Designing an antibody Fv against CheW

A loop aspartate, held by the binder through both backbone and side chain, marks this site on the chemotaxis protein CheW from Actinomycetota. Nothing here has been assayed: structures and effects on binding are all model predictions.

Target: MVSASRRKADLTVARVGQLHIGFRLEAVQEVLMGTSITPVPLADPGCAGLINVRGEIMSVVDLAARLDVEPQPEDGKPPSQVIVRTSRGLVAVTVDRVNDVVHAPAEAHEEVQAQTAEFFSGAYALAGRLVLVLDIDRVVWGNIRDAAA

Starting design: VH: EVQLQESGPSLVKPSQTLSLTCSVTGDSIDFGSWSWIRKFPGNKLEYMGYINLVGQISYHPSLKSRISITRDTSKNQYYLQLNSVTTEDTATYYCASRRRFVWGAGTTVTVSS VL: DIVLTQSPATLSVTPGDSVSLSCRASQSVSYYLHWYQQKSHESPRLLIKYVNYLQSGIPSRFSGSGSGTDFTLSINSVETEDFGMYFCQQGVSQPSTFGGGTKLEIK

Modelled complex:
């Protein structure tokens, strides 16, 4: 066995467009559905606005916009917010739907292509689908400069 | 700066396959979504589909049975194939970067006997 | 399919006038609404993405507003370079769709 980096993971799995996104369970504070978002004019295209969660004001990141995928909302259902701990505090991440918590075994681990490693820290092949593990800090804080290209 | 350039035939006969290439410079097609859009005579725009960062495709439902979008990341190119064309497929075809919102110059394709 | 209805189809104005172009969606598109300008013999150019995010290099006389189903592109003090076609696009429901366009022309 030549791979020493294979490891199991506990993930909250969400759908964003056609993608299955894994949030490391230890980084997820909670999941909200149907939360009112206060828009912020002229905000970064990846920032959907602000929310107030029990007195905590935090930014809302539009993950579909950050990953450049078309969102696919479910009929009659609002999107979900995944409240995540980042190196700079709590942030809400908008996804189309949160599915379940998955305990991915080490043998399901797959390498992430170099270019996509900017946003994903790992991947798991589960039940015929690829779950891409989000690098939360890179997605939330790392891509401010993308607007200039 | 990102630039996209379409290439392919300007005339295709009915029932044949339309094949176009989009060459991209200034950005890598390994990230983001990369689209084909067409403009019909009369200024109607139709979003034909895209290929995303992991190679998954999304097609306009009316084209699903005859469209194919593929990519070659080593050439930084992506492709459109539209099978069984008719005169109603006559249009200007654009490739576009979805995340950059930048379009190629467009190539006019006429479908005629 | 989400239908985007742009009105008016043609808008004739004198340079210096201020104008508003409407885009209405058949169902909510949230903030996934973008505006393009297309001049004769050119490809479309993005003016505004996500309702109100003005693109680098686009004059500040352009602005966008709206949410959900009703959206507006505003041009304060139209200049001669602004004449051409304007399209809205929604990017939230497959298939992505465009409005039919508004032609801005000199009176």
């Amino acid at each position: 066995m030549v791979s020493a980096s294979r490891r199991k993971a506990d993930l909250t799995v969400a759908r964003v467009g056609q993608l299955h996104i894994g949030f490391r369970l230890e980084a997820v504070q909670e999941v909200l559905m149907g939360t009112s978002i206060t828009p912020v004019p002229l905000a970064d295209p990846g920032c959907a606005g602000l929310i107030n969660v029990r007195g905590e004001i935090m930014s809302v990141v539009d993950l579909a916009a950050r990953l450049d995928v078309e969102p696919q909302p479910e009929d009659g259902k609002p999107p979900s917010q995944v409240i995540v701990r980042t190196s700079r505090g709590l942030v809400a991440v908008t996804v189309d739907r949160v599915n379940d918590v998955v305990h991915a075994p080490a043998e399901a681990h797959e390498e992430v292509q170099a270019q996509t490693a900017e946003f994903f820290s790992g991947a798991y092949a589960l039940a015929g689908r690829l779950v891409l593990v989000l690098d939360i800090d890179r997605v939330v804080w790392g891509n401010i400069r993308d607007a200039a290209a | 700066e990102v630039q996209l350039q379409e290439s392919g035939p300007s005339l295709v006969k009915p029932s044949q396959t339309l094949s176009l290439t989009c060459s991209v410079t200034g950005d890598s097609i390994d990230f983001g979504s990369w689209s084909w859009i067409r403009k019909f005579p009369g200024n109607k725009l139709e979003y034909m589909g895209y290929i995303n960062l992991v190679g998954q495709i999304s097609y306009h439902p009316s084209l699903k049975s005859r469209i194919s979008i593929t990519r070659d990341t080593s050439k930084n190119q992506y492709y459109l194939q539209l099978n069984s064309v008719t005169t109603e497929d006559t249009a200007t075809y654009y490739c576009a970067s979805r995340r950059r919102f930048v379009w190629g110059a467009g190539t006019t394709v006429t479908v005629s006997s | 399919d989400i239908v985007l209805t742009q009105s008016p189809a043609t808008l004739s104005v004198t340079p210096g006038d201020s104008v508003s172009l409407s885009c209405r969606a058949s169902q909510s598109v949230s903030y996934y609404l973008h505006w393009y300008q297309q001049k004769s013999h050119e490809s479309p150019r993005l003016l505004i993405k996500y309702v109100n995010y003005l693109q680098s290099g686009i004059p500040s006389r352009f602005s966008g507003s709206g949410s959900g189903t009703d959206f507006t592109l505003s041009i304060n003090s139209v200049e001669t370079e602004d004449f051409g076609m304007y399209f809205c696009q929604q990017g939230v429901s497959q298939p992505s769709t465009f409005g039919g366009g508004t032609k801005l022309e000199i009176k």

Binder residues carry VH or VL, numbered sequentially along each chain; all others, including that aspartate, Asp68, are CheW's.

1. Q: True or false: VH Asp30→Leu + VL Tyr50→His is predicted to cost binding. In CDR-H1, VH Asp30 hydrogen-bonds to Gln115; in CDR-L2, VL Tyr50 rests on Pro45 and Ala65. A: True, predicted binding falls sharply, and the starting design remains the running best. The mutant cannot be placed reliably. Histidine may cover that nonpolar patch poorly, though either edit could be responsible.

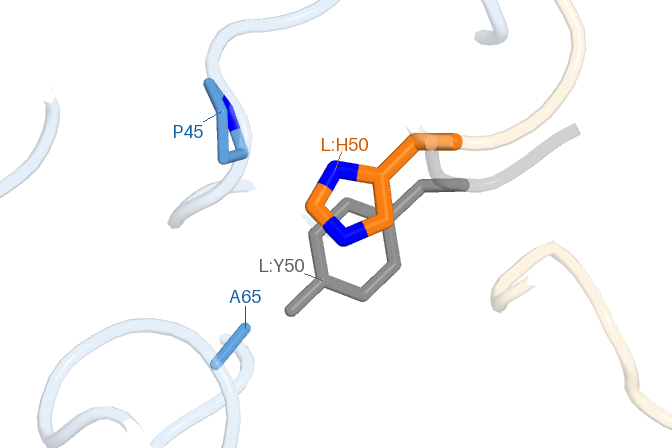
VL Tyr50→His beside Pro45 and Ala65, with the old side chain gray, the new one orange and target residues blue. In every panel, a dashed line is a polar contact in that particular model; the text goes by what most predictions agree on, which may be fewer bonds.

2. Q: Characterise the predicted effect of VL Val92→Pro + VL Ser96→Tyr, both in CDR-L3. The valine contacts Pro71 and Pro73; the serine grazes Glu70. A: Strongly unfavourable. No dependable binding arrangement emerges. Proline may distort the loop, or tyrosine may crowd it.

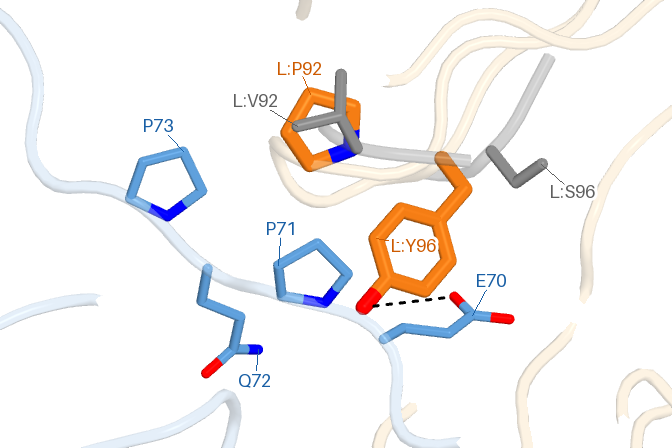
VL Val92→Pro + VL Ser96→Tyr near Glu70, Pro71 and Pro73.

3. Q: Is VH Ile57→Thr + VL Val92→Tyr predicted to outperform the running best? VH Ile57, in CDR-H2, hydrogen-bonds through its backbone to Gln18; VL Val92 meets Pro71 and Pro73. A: Yes, and both edits carry forward. VH Thr57 keeps the bond, and VL Tyr92 lies against Pro73, plausibly because aromatic rings suit proline. Elsewhere, VH Asp30 gains a salt bridge to Arg145, while VL Tyr32 loses packing against Asp62.

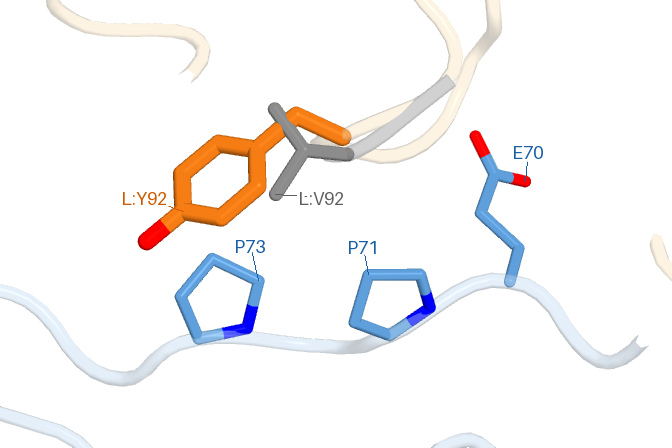
VL Val92→Tyr with Glu70, Pro71 and Pro73.

4. Q: Evaluate VH Phe31→Val + VL Gly91→Glu: better, worse or equivalent predicted binder? The CDR-H1 phenylalanine contacts Leu67, Phe119, Ile144 and Arg145; the CDR-L3 glycine brushes Glu70 and Pro71. A: Much worse. The mutant's placement is uncertain. Valine has less reach, and the new glutamate may repel Glu70.

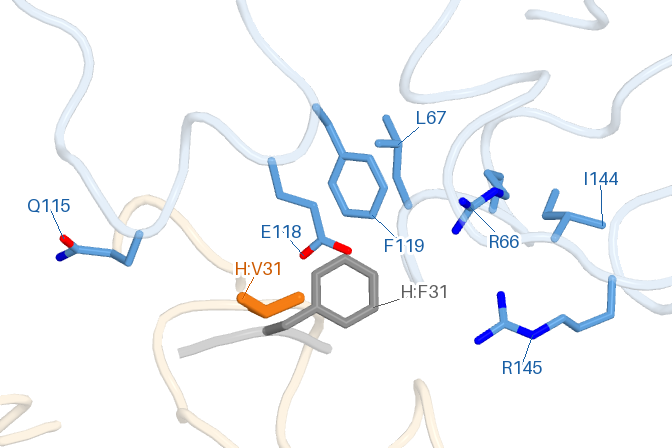
VH Phe31→Val among Leu67, Phe119, Ile144 and Arg145.

5. Q: Assess whether VH Phe31→Arg + VH Ser58→Thr damages predicted binding. The phenylalanine has those same neighbours; the CDR-H2 serine only skims Gln18. A: It doesn't; predicted binding improves, and this mutant becomes the running best. VH Arg31 forms salt bridges with Glu118 and Asp146, VH Thr58 hydrogen-bonds to Gln18, and VH Tyr50 bonds to Glu70's backbone. These polar gains apparently outweigh the losses, which include some packing and the Arg145 bridge.

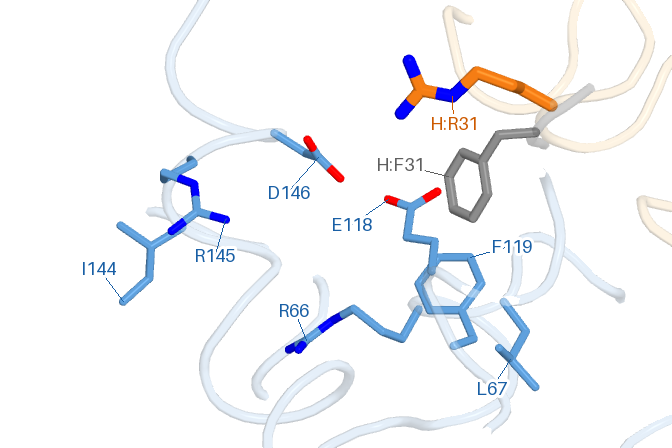
VH Phe31→Arg near Glu118, Phe119 and Asp146.

6. Q: True or false: VH Asp30→Ala + VL Tyr53→Val is expected to cost binding. The aspartate now simply leans on Gln115; the CDR-L2 tyrosine covers Leu42, Ala43 and Pro45. A: False; predicted binding improves, and both edits stay. VH Ala30 still touches Gln115, VL Val53 retains Leu42 and Ala43, and VH Ser33 gains packing against Asp68. Shedding a negative charge may help on this acidic surface, but neither edit is tested alone.

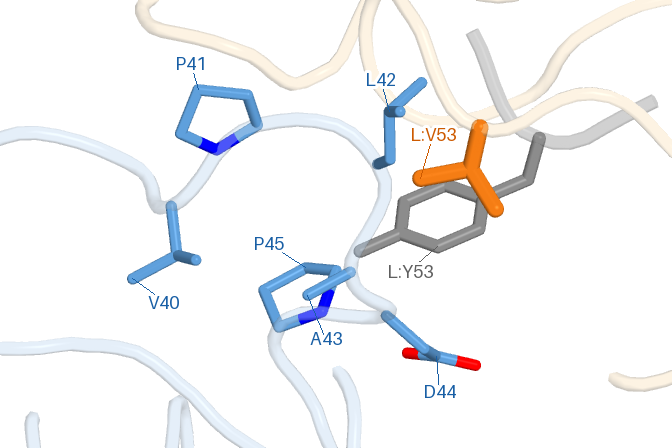
VL Tyr53→Val beside Leu42, Ala43 and Pro45.

7. Q: Characterise the predicted effect of VH Tyr50→Trp + VL Tyr50→Trp. The VH tyrosine, in CDR-H2, lies against Glu70 and hydrogen-bonds to its backbone; the VL tyrosine rests on Pro45. A: Strongly unfavourable. The model finds no trustworthy fit. Tryptophan lacks the hydroxyl and may be too bulky at either position.

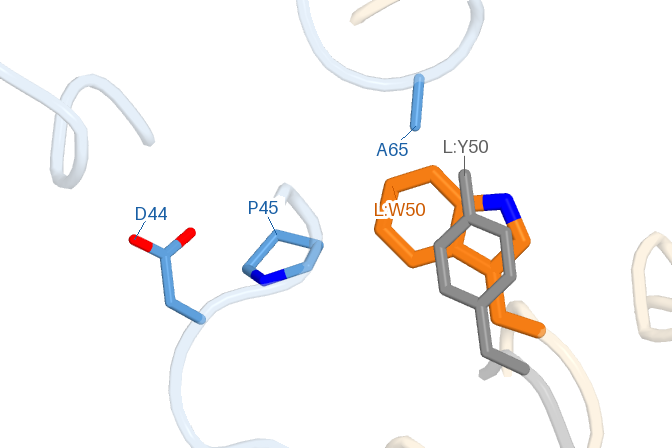
VL Tyr50→Trp near Asp44, Pro45 and Ala65.

8. Q: Does VL Asn52→Gln + VL Ser96→Arg outperform the running best in predicted binding? The CDR-L2 asparagine touches Leu42 and hydrogen-bonds to its backbone; the serine grazes Glu70. A: No, it underperforms. VL Gln52 loses the bond. Salt bridges appear from VL Arg96 to Glu70 and VH Arg99 to Glu118, but several VH contacts with Asp68 vanish. The new charge pairs apparently cannot compensate.

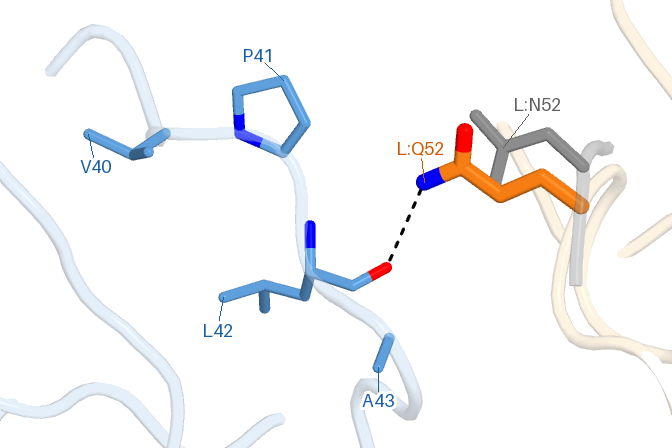
VL Asn52→Gln beside Pro41 and Leu42.

9. Q: Evaluate VL Tyr31→Arg + VL Tyr50→Arg: is a better, worse or equivalent binder expected? Both tyrosines touch Pro45; VL Tyr31, in CDR-L1, also contacts Pro39 and hydrogen-bonds to Asp62. A: A far worse one. The modelled complex is unreliable. Despite the nearby acids, these prolines probably prefer rings to flexible, charged chains.

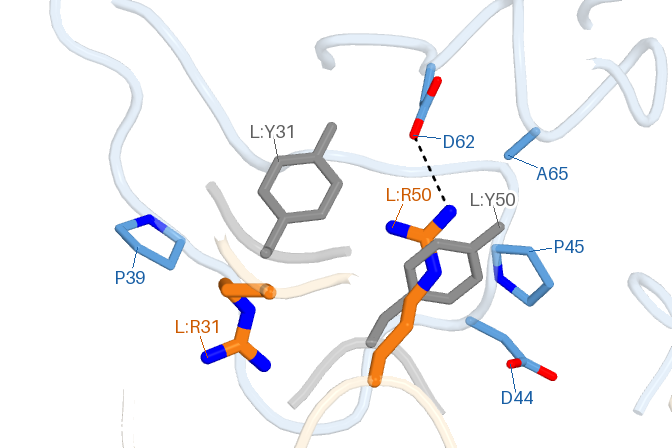
VL Tyr31→Arg + VL Tyr50→Arg around Pro39, Pro45 and Asp62.

10. Q: Assess whether VH Gly32→Pro + VH Arg98→Gln damages predicted binding. The CDR-H1 glycine brushes Asp68; the CDR-H3 arginine grips it through packing, a salt bridge and a hydrogen bond to its backbone. A: It does, severely. VH Gln98 keeps only the packing, VH Pro32 still just brushes Asp68, and VL Val53 loses Leu42. The missing charge is a likely cause, though proline may also strain its loop.

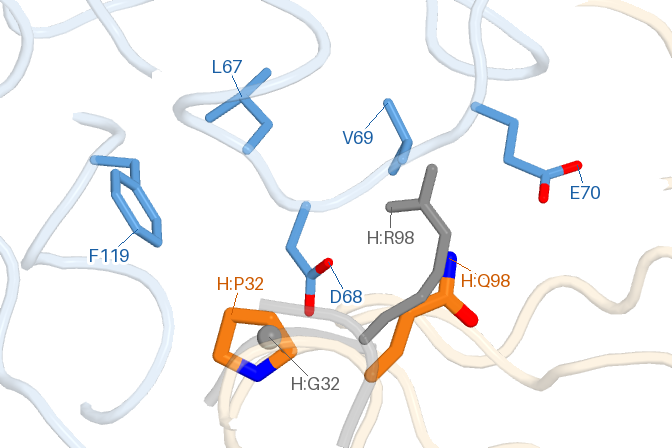
VH Gly32→Pro + VH Arg98→Gln around Asp68.

11. Q: True or false: VH Arg100→Met + VL Tyr32→Arg would cost binding in the model. The CDR-H3 arginine has no steady contact; the CDR-L1 tyrosine hydrogen-bonds to Asp62 and touches Pro71. A: True, much predicted binding is lost. VH Met100 also lacks steady contact, while VL Arg32 bridges to Asp62 and keeps Pro71. VL Val53 loses Leu42, but the contacts do not explain so large a drop.

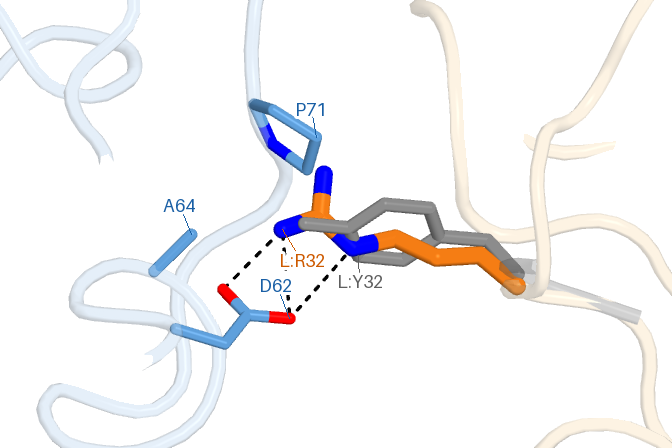
VL Tyr32→Arg with Asp62, Ala64 and Pro71.

12. Q: Characterise the predicted effect of VH Ser33→Gly + VL Tyr32→Ser. The CDR-H1 serine nestles against Asp68, hydrogen-bonding through both backbone and side chain; the tyrosine spans Asp62 and Pro71. A: Strongly unfavourable. No convincing docked structure results. Glycine has no hydroxyl, and serine is probably too short to replace tyrosine.

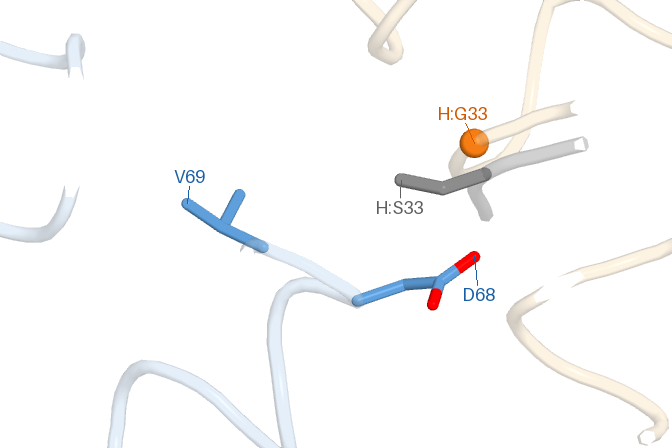
VH Ser33→Gly beside Asp68 and Val69.

13. Q: Is VH Thr58→Lys + VL Lys49→Arg expected to outperform the running best? The threonine hydrogen-bonds to Gln18; the framework lysine forms a salt bridge with Asp44. A: No, it falls far short. VH Lys58 merely touches Gln18, and VL Arg49 trades the bridge for a bond to Ala43's backbone. VH contacts with Asp68, Glu70 and Phe119 also thin out, suggesting the longer side chains shift the fit.

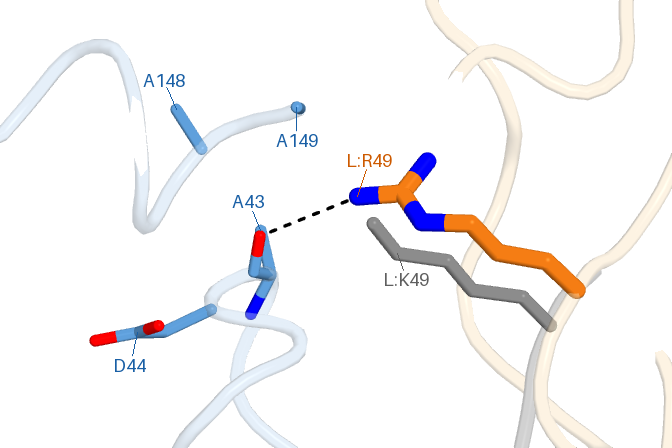
VL Lys49→Arg near Ala43 and Asp44.

14. Q: Evaluate VH Val54→Gln + VL Ser96→Asn: better, worse or equivalent predicted binder? The CDR-H2 valine lightly touches Leu19, Thr116 and Leu132; the serine grazes Glu70. A: Much worse. The binder's position is left in doubt. Glutamine may suit the leucines poorly, or VL position 96 may lack room.

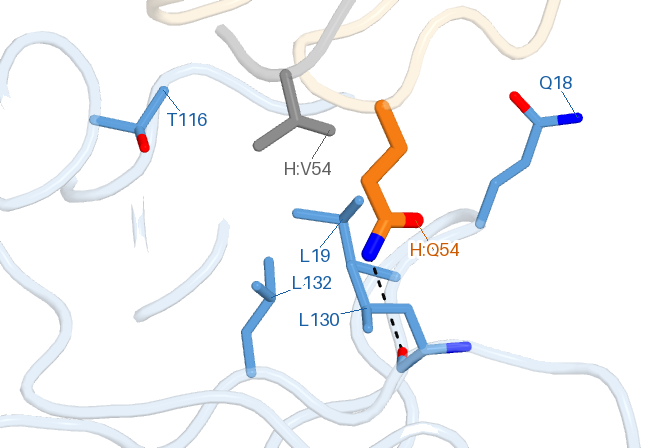
VH Val54→Gln near Leu19, Thr116 and Leu132.

The overall best is mutant 6, combining VH Asp30→Ala + VH Phe31→Arg + VH Ile57→Thr + VH Ser58→Thr + VL Tyr53→Val + VL Val92→Tyr. It is predicted to bind far better than the start, with a confidently modelled interface.

Final design: VH: EVQLQESGPSLVKPSQTLSLTCSVTGDSIARGSWSWIRKFPGNKLEYMGYINLVGQTTYHPSLKSRISITRDTSKNQYYLQLNSVTTEDTATYYCASRRRFVWGAGTTVTVSS VL: DIVLTQSPATLSVTPGDSVSLSCRASQSVSYYLHWYQQKSHESPRLLIKYVNVLQSGIPSRFSGSGSGTDFTLSINSVETEDFGMYFCQQGYSQPSTFGGGTKLEIK

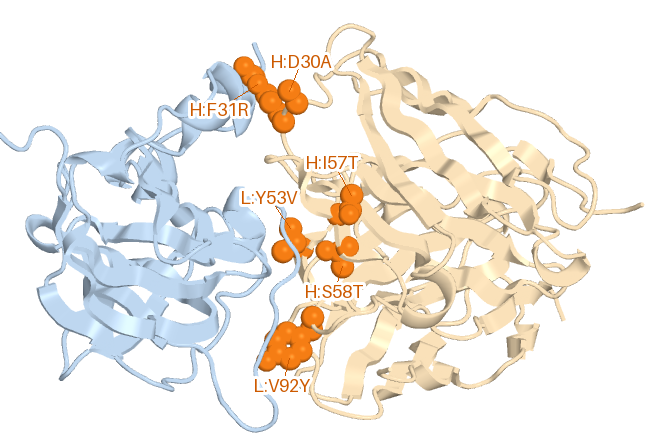
The final complex, with CheW pale blue, the binder pale orange and side chains that differ from the start as orange spheres.

What does CheW want? The predictions favour holding Asp68 with VH Ser33, VH Arg98 and the VH Arg99 backbone, and pairing Asp44 with VL Lys49. They favour tyrosines at VL 31, 32, 50 and 92 against the prolines, with the first two bonding to Asp62, and at VH 50 against Glu70. Short polar residues suit Gln18 (VH Thr58) and Leu42's backbone (VL Asn52), while compact nonpolar ones suffice at VH 30 and VL 53. VH Arg31 accompanies a gain, although its salt bridges are not among the final modelled contacts.

Since all edits come in pairs, individual credit remains uncertain. Still, the predictions argue against replacing the tyrosines that meet Pro45 and Asp62, enlarging VL Ser96, putting proline into these loops, or adding salt bridges at the expense of the hold on Asp68.